The surface covered by this antibody Fv is a patch of strands and loops on a Rieske domain-containing protein from Chitinophagaceae. All structures and binding outcomes here are computed, not measured.

Target: MDRKDFLKKACGSCAAIALGTFFTSSLLESCKTPALSMSKATPANGSISLPLADFANSDFKLVRVSNYNYDVAVIKQSSGNYIALLLMCTHAGQALTKAGNGYLCPLHGSRFSTTGEVVKGPATDPLEHLEIKIENQNLLVKLDPDYYS

Starting design: VH: DVQLQESGPSLVKPSQTLSLTCSVTGDSVRKRYWSWIRKFPGNRLEYMGFVSHDGRTFYNPSLKSRISITRDTSKNQYYLDLNSVTTEDTATYYCANKGFEYWGQGTLVTVSA VL: DIVLTQSPATLSVTPGNSVSLSCRASQSLEWSIHWYQQKSHESPRLLIKYEDSLESGIPSRFSGSGSGTDFTLSINSVETEDFGMYFCQQDVETLRTFGGGTKLEIK

Predicted structure:
Amino acid sequence: MDRKDFLKKACGSCAAIALGTFFTSSLLESCKTPALSMSKATPANGSISLPLADFANSDFKLVRVSNYNYDVAVIKQSSGNYIALLLMCTHAGQALTKAGNGYLCPLHGSRFSTTGEVVKGPATDPLEHLEIKIENQNLLVKLDPDYYS
Amino acid sequence: DVQLQESGPSLVKPSQTLSLTCSVTGDSVRKRYWSWIRKFPGNRLEYMGFVSHDGRTFYNPSLKSRISITRDTSKNQYYLDLNSVTTEDTATYYCANKGFEYWGQGTLVTVSA
Amino acid sequence: DIVLTQSPATLSVTPGNSVSLSCRASQSLEWSIHWYQQKSHESPRLLIKYEDSLESGIPSRFSGSGSGTDFTLSINSVETEDFGMYFCQQDVETLRTFGGGTKLEIK
Repeated sequence: MDRKDFLKKACGSCAAIALGTFFTSSLLESCKTPALSMSKATPANGSISLPLADFANSDFKLVRVSNYNYDVAVIKQSSGNYIALLLMCTHAGQALTKAGNGYLCPLHGSRFSTTGEVVKGPATDPLEHLEIKIENQNLLVKLDPDYYS
Repeated sequence: DVQLQESGPSLVKPSQTLSLTCSVTGDSVRKRYWSWIRKFPGNRLEYMGFVSHDGRTFYNPSLKSRISITRDTSKNQYYLDLNSVTTEDTATYYCANKGFEYWGQGTLVTVSA
Repeated sequence: DIVLTQSPATLSVTPGNSVSLSCRASQSLEWSIHWYQQKSHESPRLLIKYEDSLESGIPSRFSGSGSGTDFTLSINSVETEDFGMYFCQQDVETLRTFGGGTKLEIK
């Protein structure tokens, strides 16, 4: 079981969570990714919508987009502004994974900061920022139509 | 400073293949998505398709098996091939980047016997 | 395909007057609509992206508005360099489509 098996990635996070409440779980069976940082969204009219209330207690949301090749990260900055990042490595288009306080390309080892700046090559360009609009109580993020699967 | 330049024949006979080159400076063909767009007499614009940073393509369904978009990253160029042309393919052909911020100057291709 | 219908086909205006160009979509675009100007013998020029975001270097007399399926490009106090063709374009889907254009000409 490798990248397709989410269980191993979740256990990196579970080591910290499991400190308090790992009962009788054999190894990683009850280990789970902190669900608070991951959500699913389905595009409508070329956008995804996130309630602003999702950021009441968190400045970061990782979004899995249906029928789309890449995840989206949404960050509420201290200014109250939002940014949205396409989690696509700018070196070769590999999907990125959340790693520590940033993102990691598993193919060639590029690293990006939480706000998408290059920390380690071979990538040389920052992550793509997606257009954002706030309407009513929702944050709308424009998806690039070229990455639908 | 990104610049795009189309080149190729200005006259093509019916049933032949229309072949165009886009030369890119100021950015890398390997790193981006690149598009072809054409404008017919009468000012109708048609998106033809793209080639991606990893060589995948999308083609307008109206052009289906007639179109091929390819690239040569060592020359920093990408290409349009349109097979089996008719007079209805007479148009000005543009290359452009993904967001259409940068366009070539356009090349008129006339399909005529 | 998503169809964009621009009206009017031709708009005659005296420099100094203001005009509005219409683009109607066959389905909701939200804000995934963009506007281009094309003068004779030139390539298209991006004016406005995402409904109302003015591109760098474009004069502030240009503005965009609309919602859902109905969108407008406004030019306040038309100048002589503004005459030419104007196109709307959608990128809600991978297959981009353009409107048929509005020709802005001197009255």

Binder residues carry H: for the heavy chain or L: for the light chain, and target residues have no prefix. Numbering is sequential along each chain. Initially, the heavy chain meets loops around His91 and Asp125, the light chain covers strands bearing Lys133 and Lys142, and both reach the loop from Asp144 to Tyr147. The starting design is the first running best.

What does H:p.Lys98His do? This CDR-H3 lysine forms salt bridges with Asp144 and Asp146 and packs against them and Tyr147.

Prediction: Affinity is lower than for the running best. Histidine makes no steady contact, and although H:Tyr33 gains hydrogen bonds to both aspartates, H:Arg32 loses its salt bridge to Asp125. A shorter, mostly neutral side chain probably serves this acidic loop poorly.

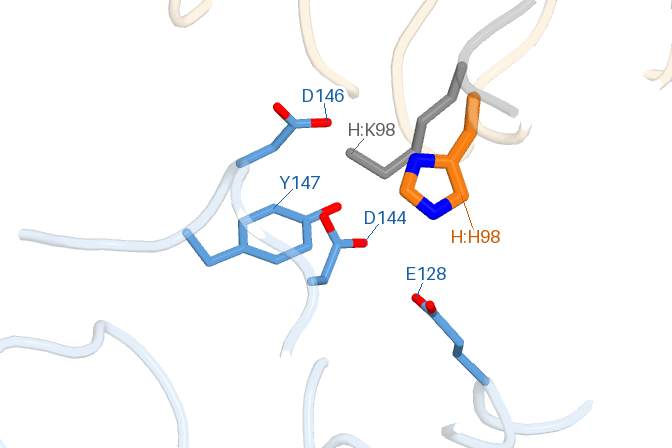
H:p.Lys98His near Asp144, Asp146 and Tyr147, with the old side chain gray, the new one orange and target residues blue. In every panel, a dashed line is a polar contact in that particular model; the text goes by what most predictions agree on, which may be fewer bonds.

What follows from L:p.Thr94Leu? The threonine, in CDR-L3, hydrogen-bonds to the backbone of Pro145.

Prediction: The variant scores far below the running best. No reliable binding arrangement emerges, so the cause is uncertain. Leucine lacks the hydroxyl and is larger, and it may crowd the loop.

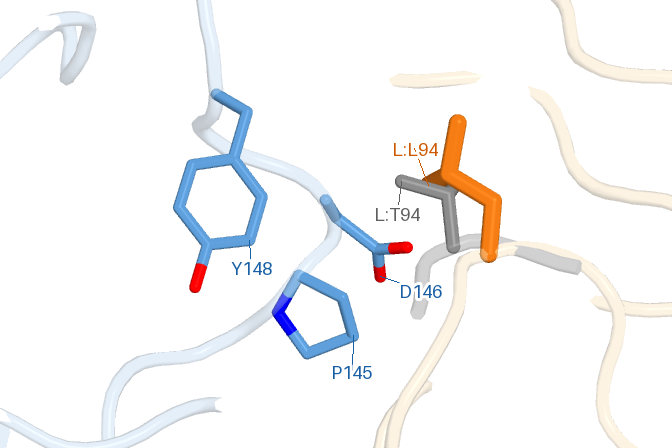
L:p.Thr94Leu beside Pro145, Asp146 and Tyr148.

How do L:p.Val92Asp and L:p.Arg96Tyr fare together? In CDR-L3, the valine rests against Asn45 and the arginine forms a salt bridge with Asp146.

Prediction: Affinity is much lower. The binder docks differently, with L:Asp92 pairing with Arg64 and L:Tyr96 finding no lasting partner. Removing a positive charge and adding a negative one near the acidic loop could explain this, though neither substitution is isolated.

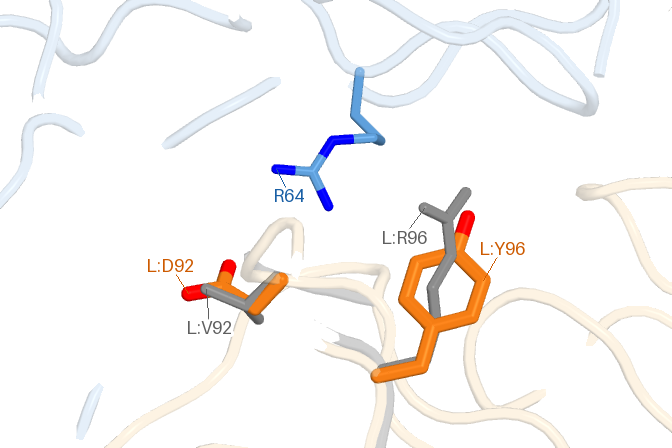
L:p.Val92Asp and L:p.Arg96Tyr with Arg64, the old binder overlaid on the new pose.

What about H:p.Lys98Arg with L:p.Val92Ser? The lysine bridges Asp144 and Asp146, while the valine lies against Asn45.

Prediction: This pair scores below the running best. Arginine forms salt bridges with Glu128 and Asp144 but misses Asp146, and serine only grazes Asn45, Gly46 and Tyr148. The redirected charge, the looser packing or both may be responsible.

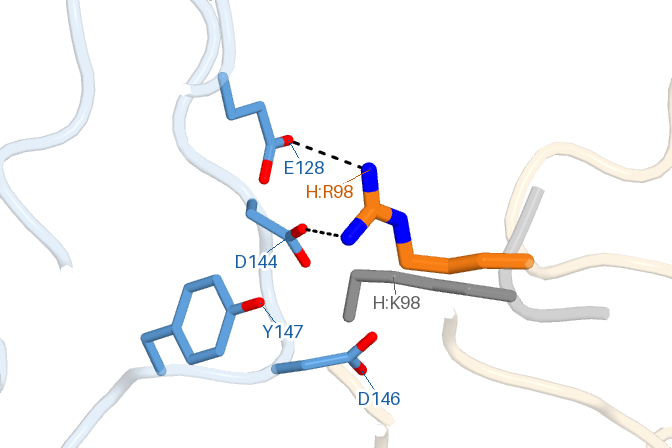
H:p.Lys98Arg among Glu128, Asp144, Asp146 and Tyr147.

What is the effect of H:p.Lys31Tyr? This CDR-H1 lysine has a hydrogen bond to Thr124 and a salt bridge to Asp125.

Prediction: Affinity is about the same, and the running best stays. Tyrosine hydrogen-bonds to His91 and packs against His91 and Ala92, perhaps trading one set of contacts for another of similar value.

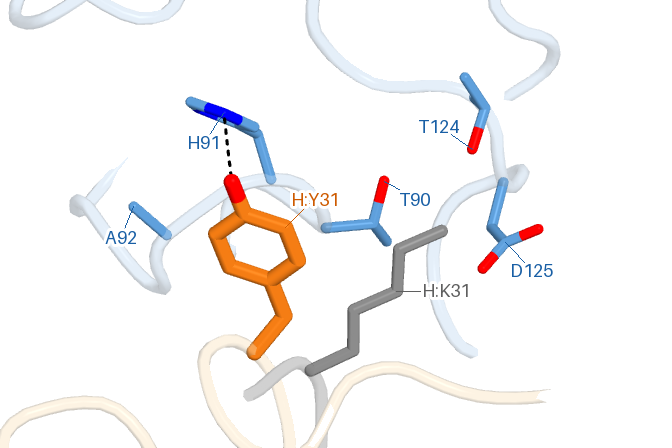
H:p.Lys31Tyr with His91, Ala92, Thr124 and Asp125.

How does L:p.Glu51Thr compare? The glutamate, in CDR-L2, forms a salt bridge with Lys133.

Prediction: It scores level with the running best and is not kept. Threonine has no steady contact, while L:Glu30 gains a hydrogen bond to Ser47 and no longer sits near the like-charged Glu135. Either these shifts compensate or the bridge contributes little.

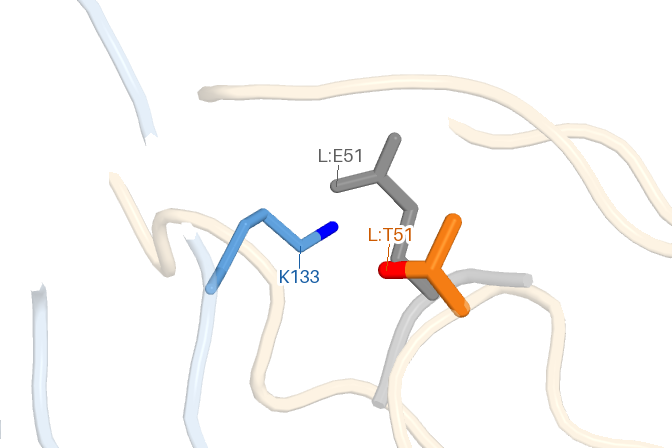
L:p.Glu51Thr next to Lys133.

What happens with L:p.Glu93Arg and L:p.Arg96Lys? The CDR-L3 glutamate brushes Pro145, and the arginine pairs with Asp146.

Prediction: Affinity is essentially unchanged, so neither is retained. L:Arg93 also just brushes Pro145, and L:Lys96 preserves the salt bridge, suggesting that either cation can serve there. Elsewhere, L:Ser32 gains a hydrogen bond to Lys142, L:Asp91 loses its bonds to that lysine, and L:Glu30 is no longer close to Glu135.

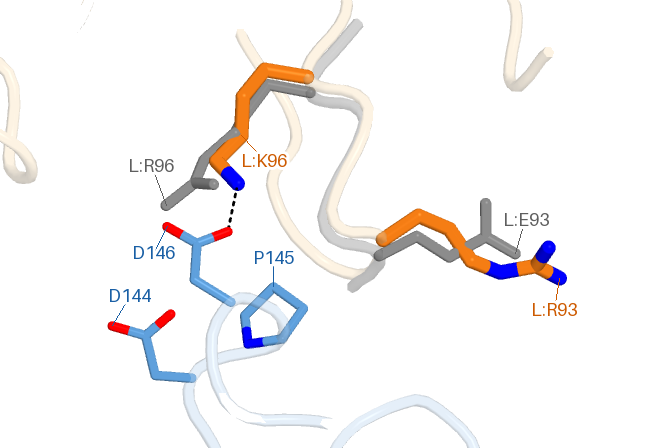
L:p.Glu93Arg and L:p.Arg96Lys by Asp144, Pro145 and Asp146.

What does L:p.Glu93Thr do? The glutamate makes only glancing contact with Pro145.

Prediction: Affinity is higher, and this becomes the running best. Threonine touches Pro145 just as lightly, so the contacts do not explain the gain.

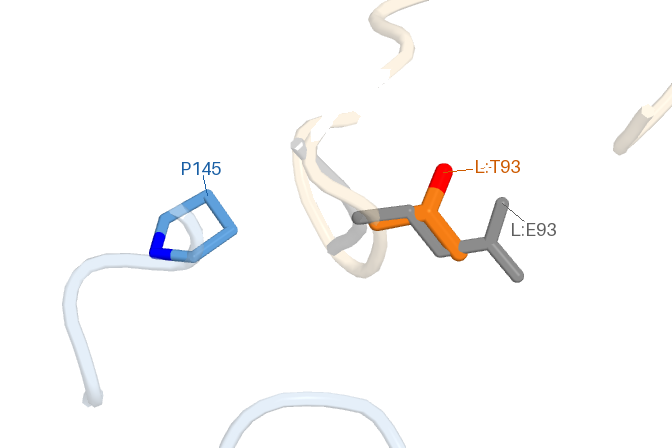
L:p.Glu93Thr beside Pro145.

How does L:p.Arg96Phe fare? The arginine supplies the light chain's salt bridge to Asp146.

Prediction: It scores far below the running best, and its placement on the target is unreliable. Since both aromatic replacements accompany large losses and lysine does not, this position probably needs a flexible, positive side chain.

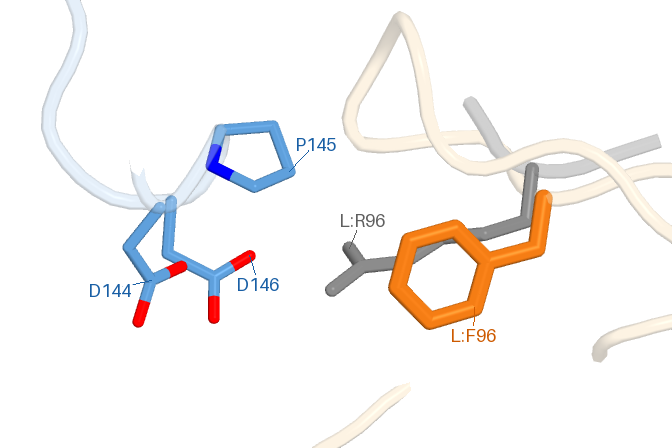
L:p.Arg96Phe near Asp144, Pro145 and Asp146.

What comes of H:p.Lys98Asn? The lysine packs against Asp144 and forms salt bridges with it and Asp146.

Prediction: Affinity is lower. Asparagine hydrogen-bonds to both aspartates, and H:His53 gains a hydrogen bond to Tyr70. Neutral bonds apparently cannot replace a positive charge placed to reach both acids.

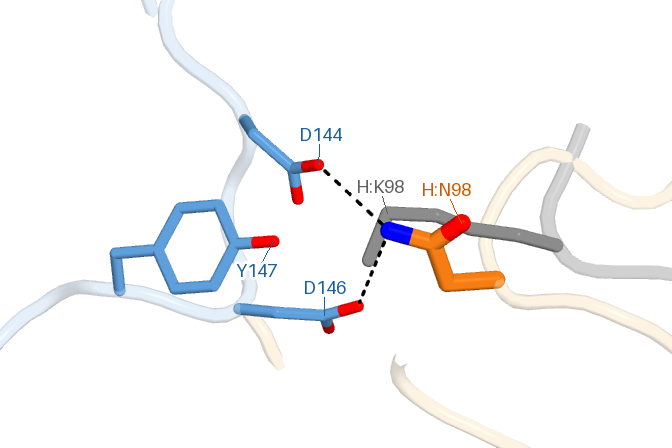
H:p.Lys98Asn with Asp144, Asp146 and Tyr147.

What about H:p.His53Phe? In the running best, this CDR-H2 histidine only skims Ala92 and Gly93.

Prediction: The variant scores above the running best and replaces it. Phenylalanine packs against Met88, Thr90, His91, Ala92 and Gly93, while H:Arg56 gains a hydrogen bond to Tyr70 and packing with Tyr147. The larger, nonpolar ring probably covers this loop more fully.

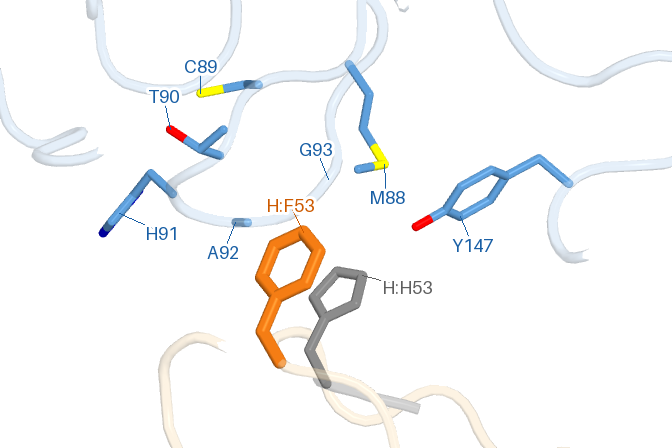
H:p.His53Phe at the loop running from Met88 to Gly93.

What follows from H:p.Lys31Arg? The lysine now lies only loosely against Thr124 and Asp125.

Prediction: Affinity holds steady, and lysine stays. Arginine forms a salt bridge with Asp125, but it may add little because H:Arg32 already pairs with that aspartate.

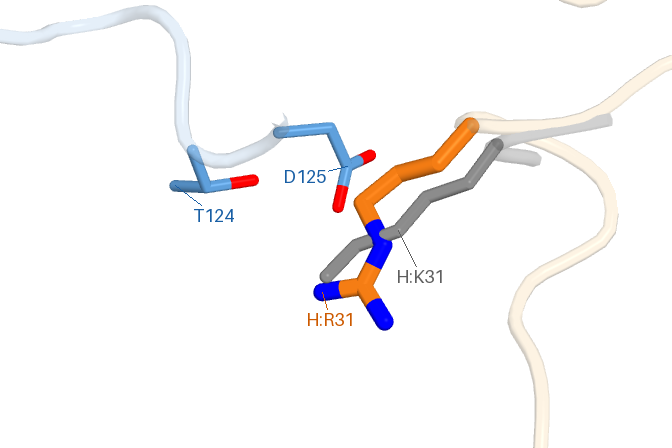
H:p.Lys31Arg near Thr124 and Asp125.

How do H:p.Phe50Asn and L:p.Thr94Val compare with the running best? The CDR-H2 phenylalanine packs against Asp146, and the threonine hydrogen-bonds to the Pro145 backbone.

Prediction: The pair scores about the same and is not adopted. Asparagine hydrogen-bonds to Asp146, and valine packs against Pro145. The H:Arg32 bridge to Asp125 disappears, as does the close approach of L:Glu30 to Glu135. Valine is similar in size to threonine, hinting that bulk was leucine's problem, although H:Asn50 could be masking a cost.

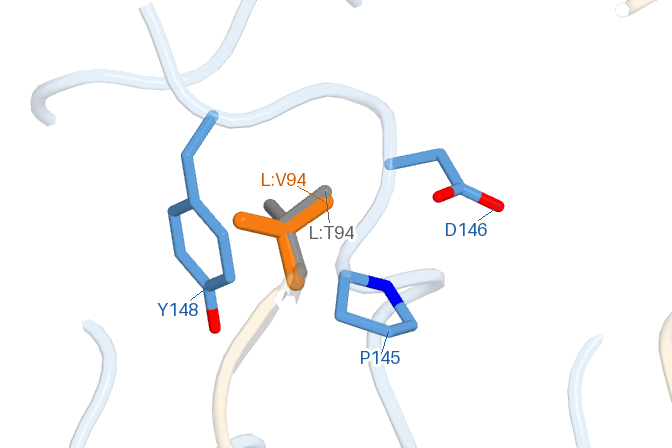
L:p.Thr94Val beside Pro145, Asp146 and Tyr148.

What happens with L:p.Trp31Phe and L:p.Ser53Lys? The CDR-L1 tryptophan hydrogen-bonds to Ser47 and lies across Glu131, Ile132, Lys133, Leu140 and Lys142, whereas the CDR-L2 serine has no steady partner.

Prediction: Affinity is higher, and both enter the running best. Phenylalanine keeps the packing without the hydrogen bond, and lysine packs against Glu131 and forms a salt bridge with it. L:Ser28 now meets Asn45, while H:Phe53 loses Thr90 and His91, and H:Arg56 loses its bond to Tyr70. The added charge pair is a plausible cause, but the two substitutions cannot be credited separately.

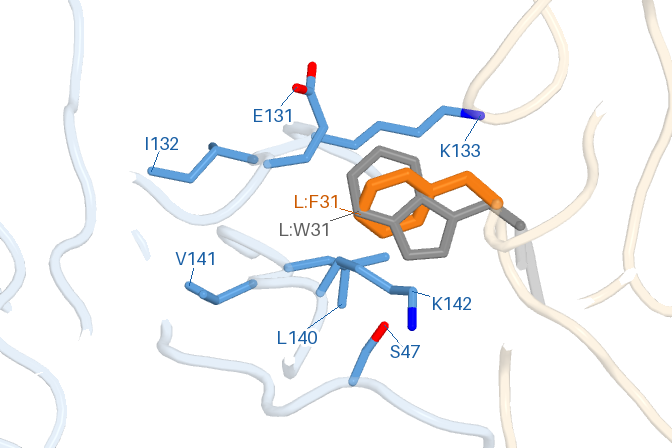
L:p.Trp31Phe with Ser47, Glu131, Ile132, Lys133, Leu140 and Lys142.

The best design overall carries H:p.His53Phe, L:p.Trp31Phe, L:p.Ser53Lys and L:p.Glu93Thr. Its predicted affinity is much higher than that of the starting design, and its interface is modelled with confidence.

Final design: VH: DVQLQESGPSLVKPSQTLSLTCSVTGDSVRKRYWSWIRKFPGNRLEYMGFVSFDGRTFYNPSLKSRISITRDTSKNQYYLDLNSVTTEDTATYYCANKGFEYWGQGTLVTVSA VL: DIVLTQSPATLSVTPGNSVSLSCRASQSLEFSIHWYQQKSHESPRLLIKYEDKLESGIPSRFSGSGSGTDFTLSINSVETEDFGMYFCQQDVTTLRTFGGGTKLEIK

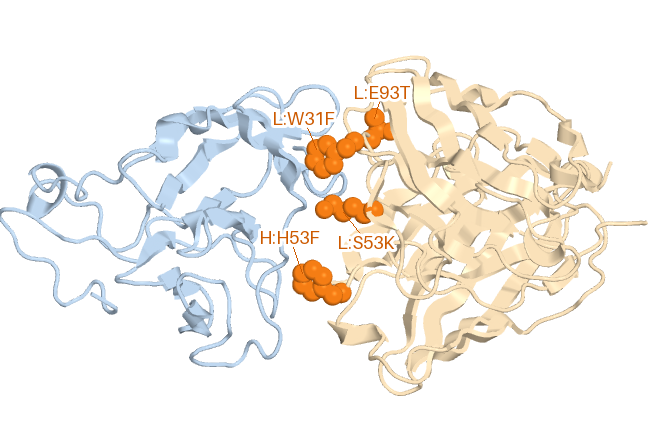
The final complex, with the target pale blue, the binder pale orange and side chains that differ from the start as orange spheres.

The predictions favor, above all, positive charge at the target's acidic loop: lysine at H:98 to reach Asp144 and Asp146, and arginine or perhaps lysine at L:96 for Asp146. They also favor phenylalanine at H:53 against Met88, Ala92 and Gly93, a compact side chain at L:94 beside Pro145, and threonine over glutamate at L:93. On the strands, they favor phenylalanine at L:31 together with lysine at L:53 facing Glu131. H:31 and L:51 appear more tolerant. The choices to avoid, by these predictions, are aromatic rings at L:96, leucine at L:94, and neutral side chains at H:98.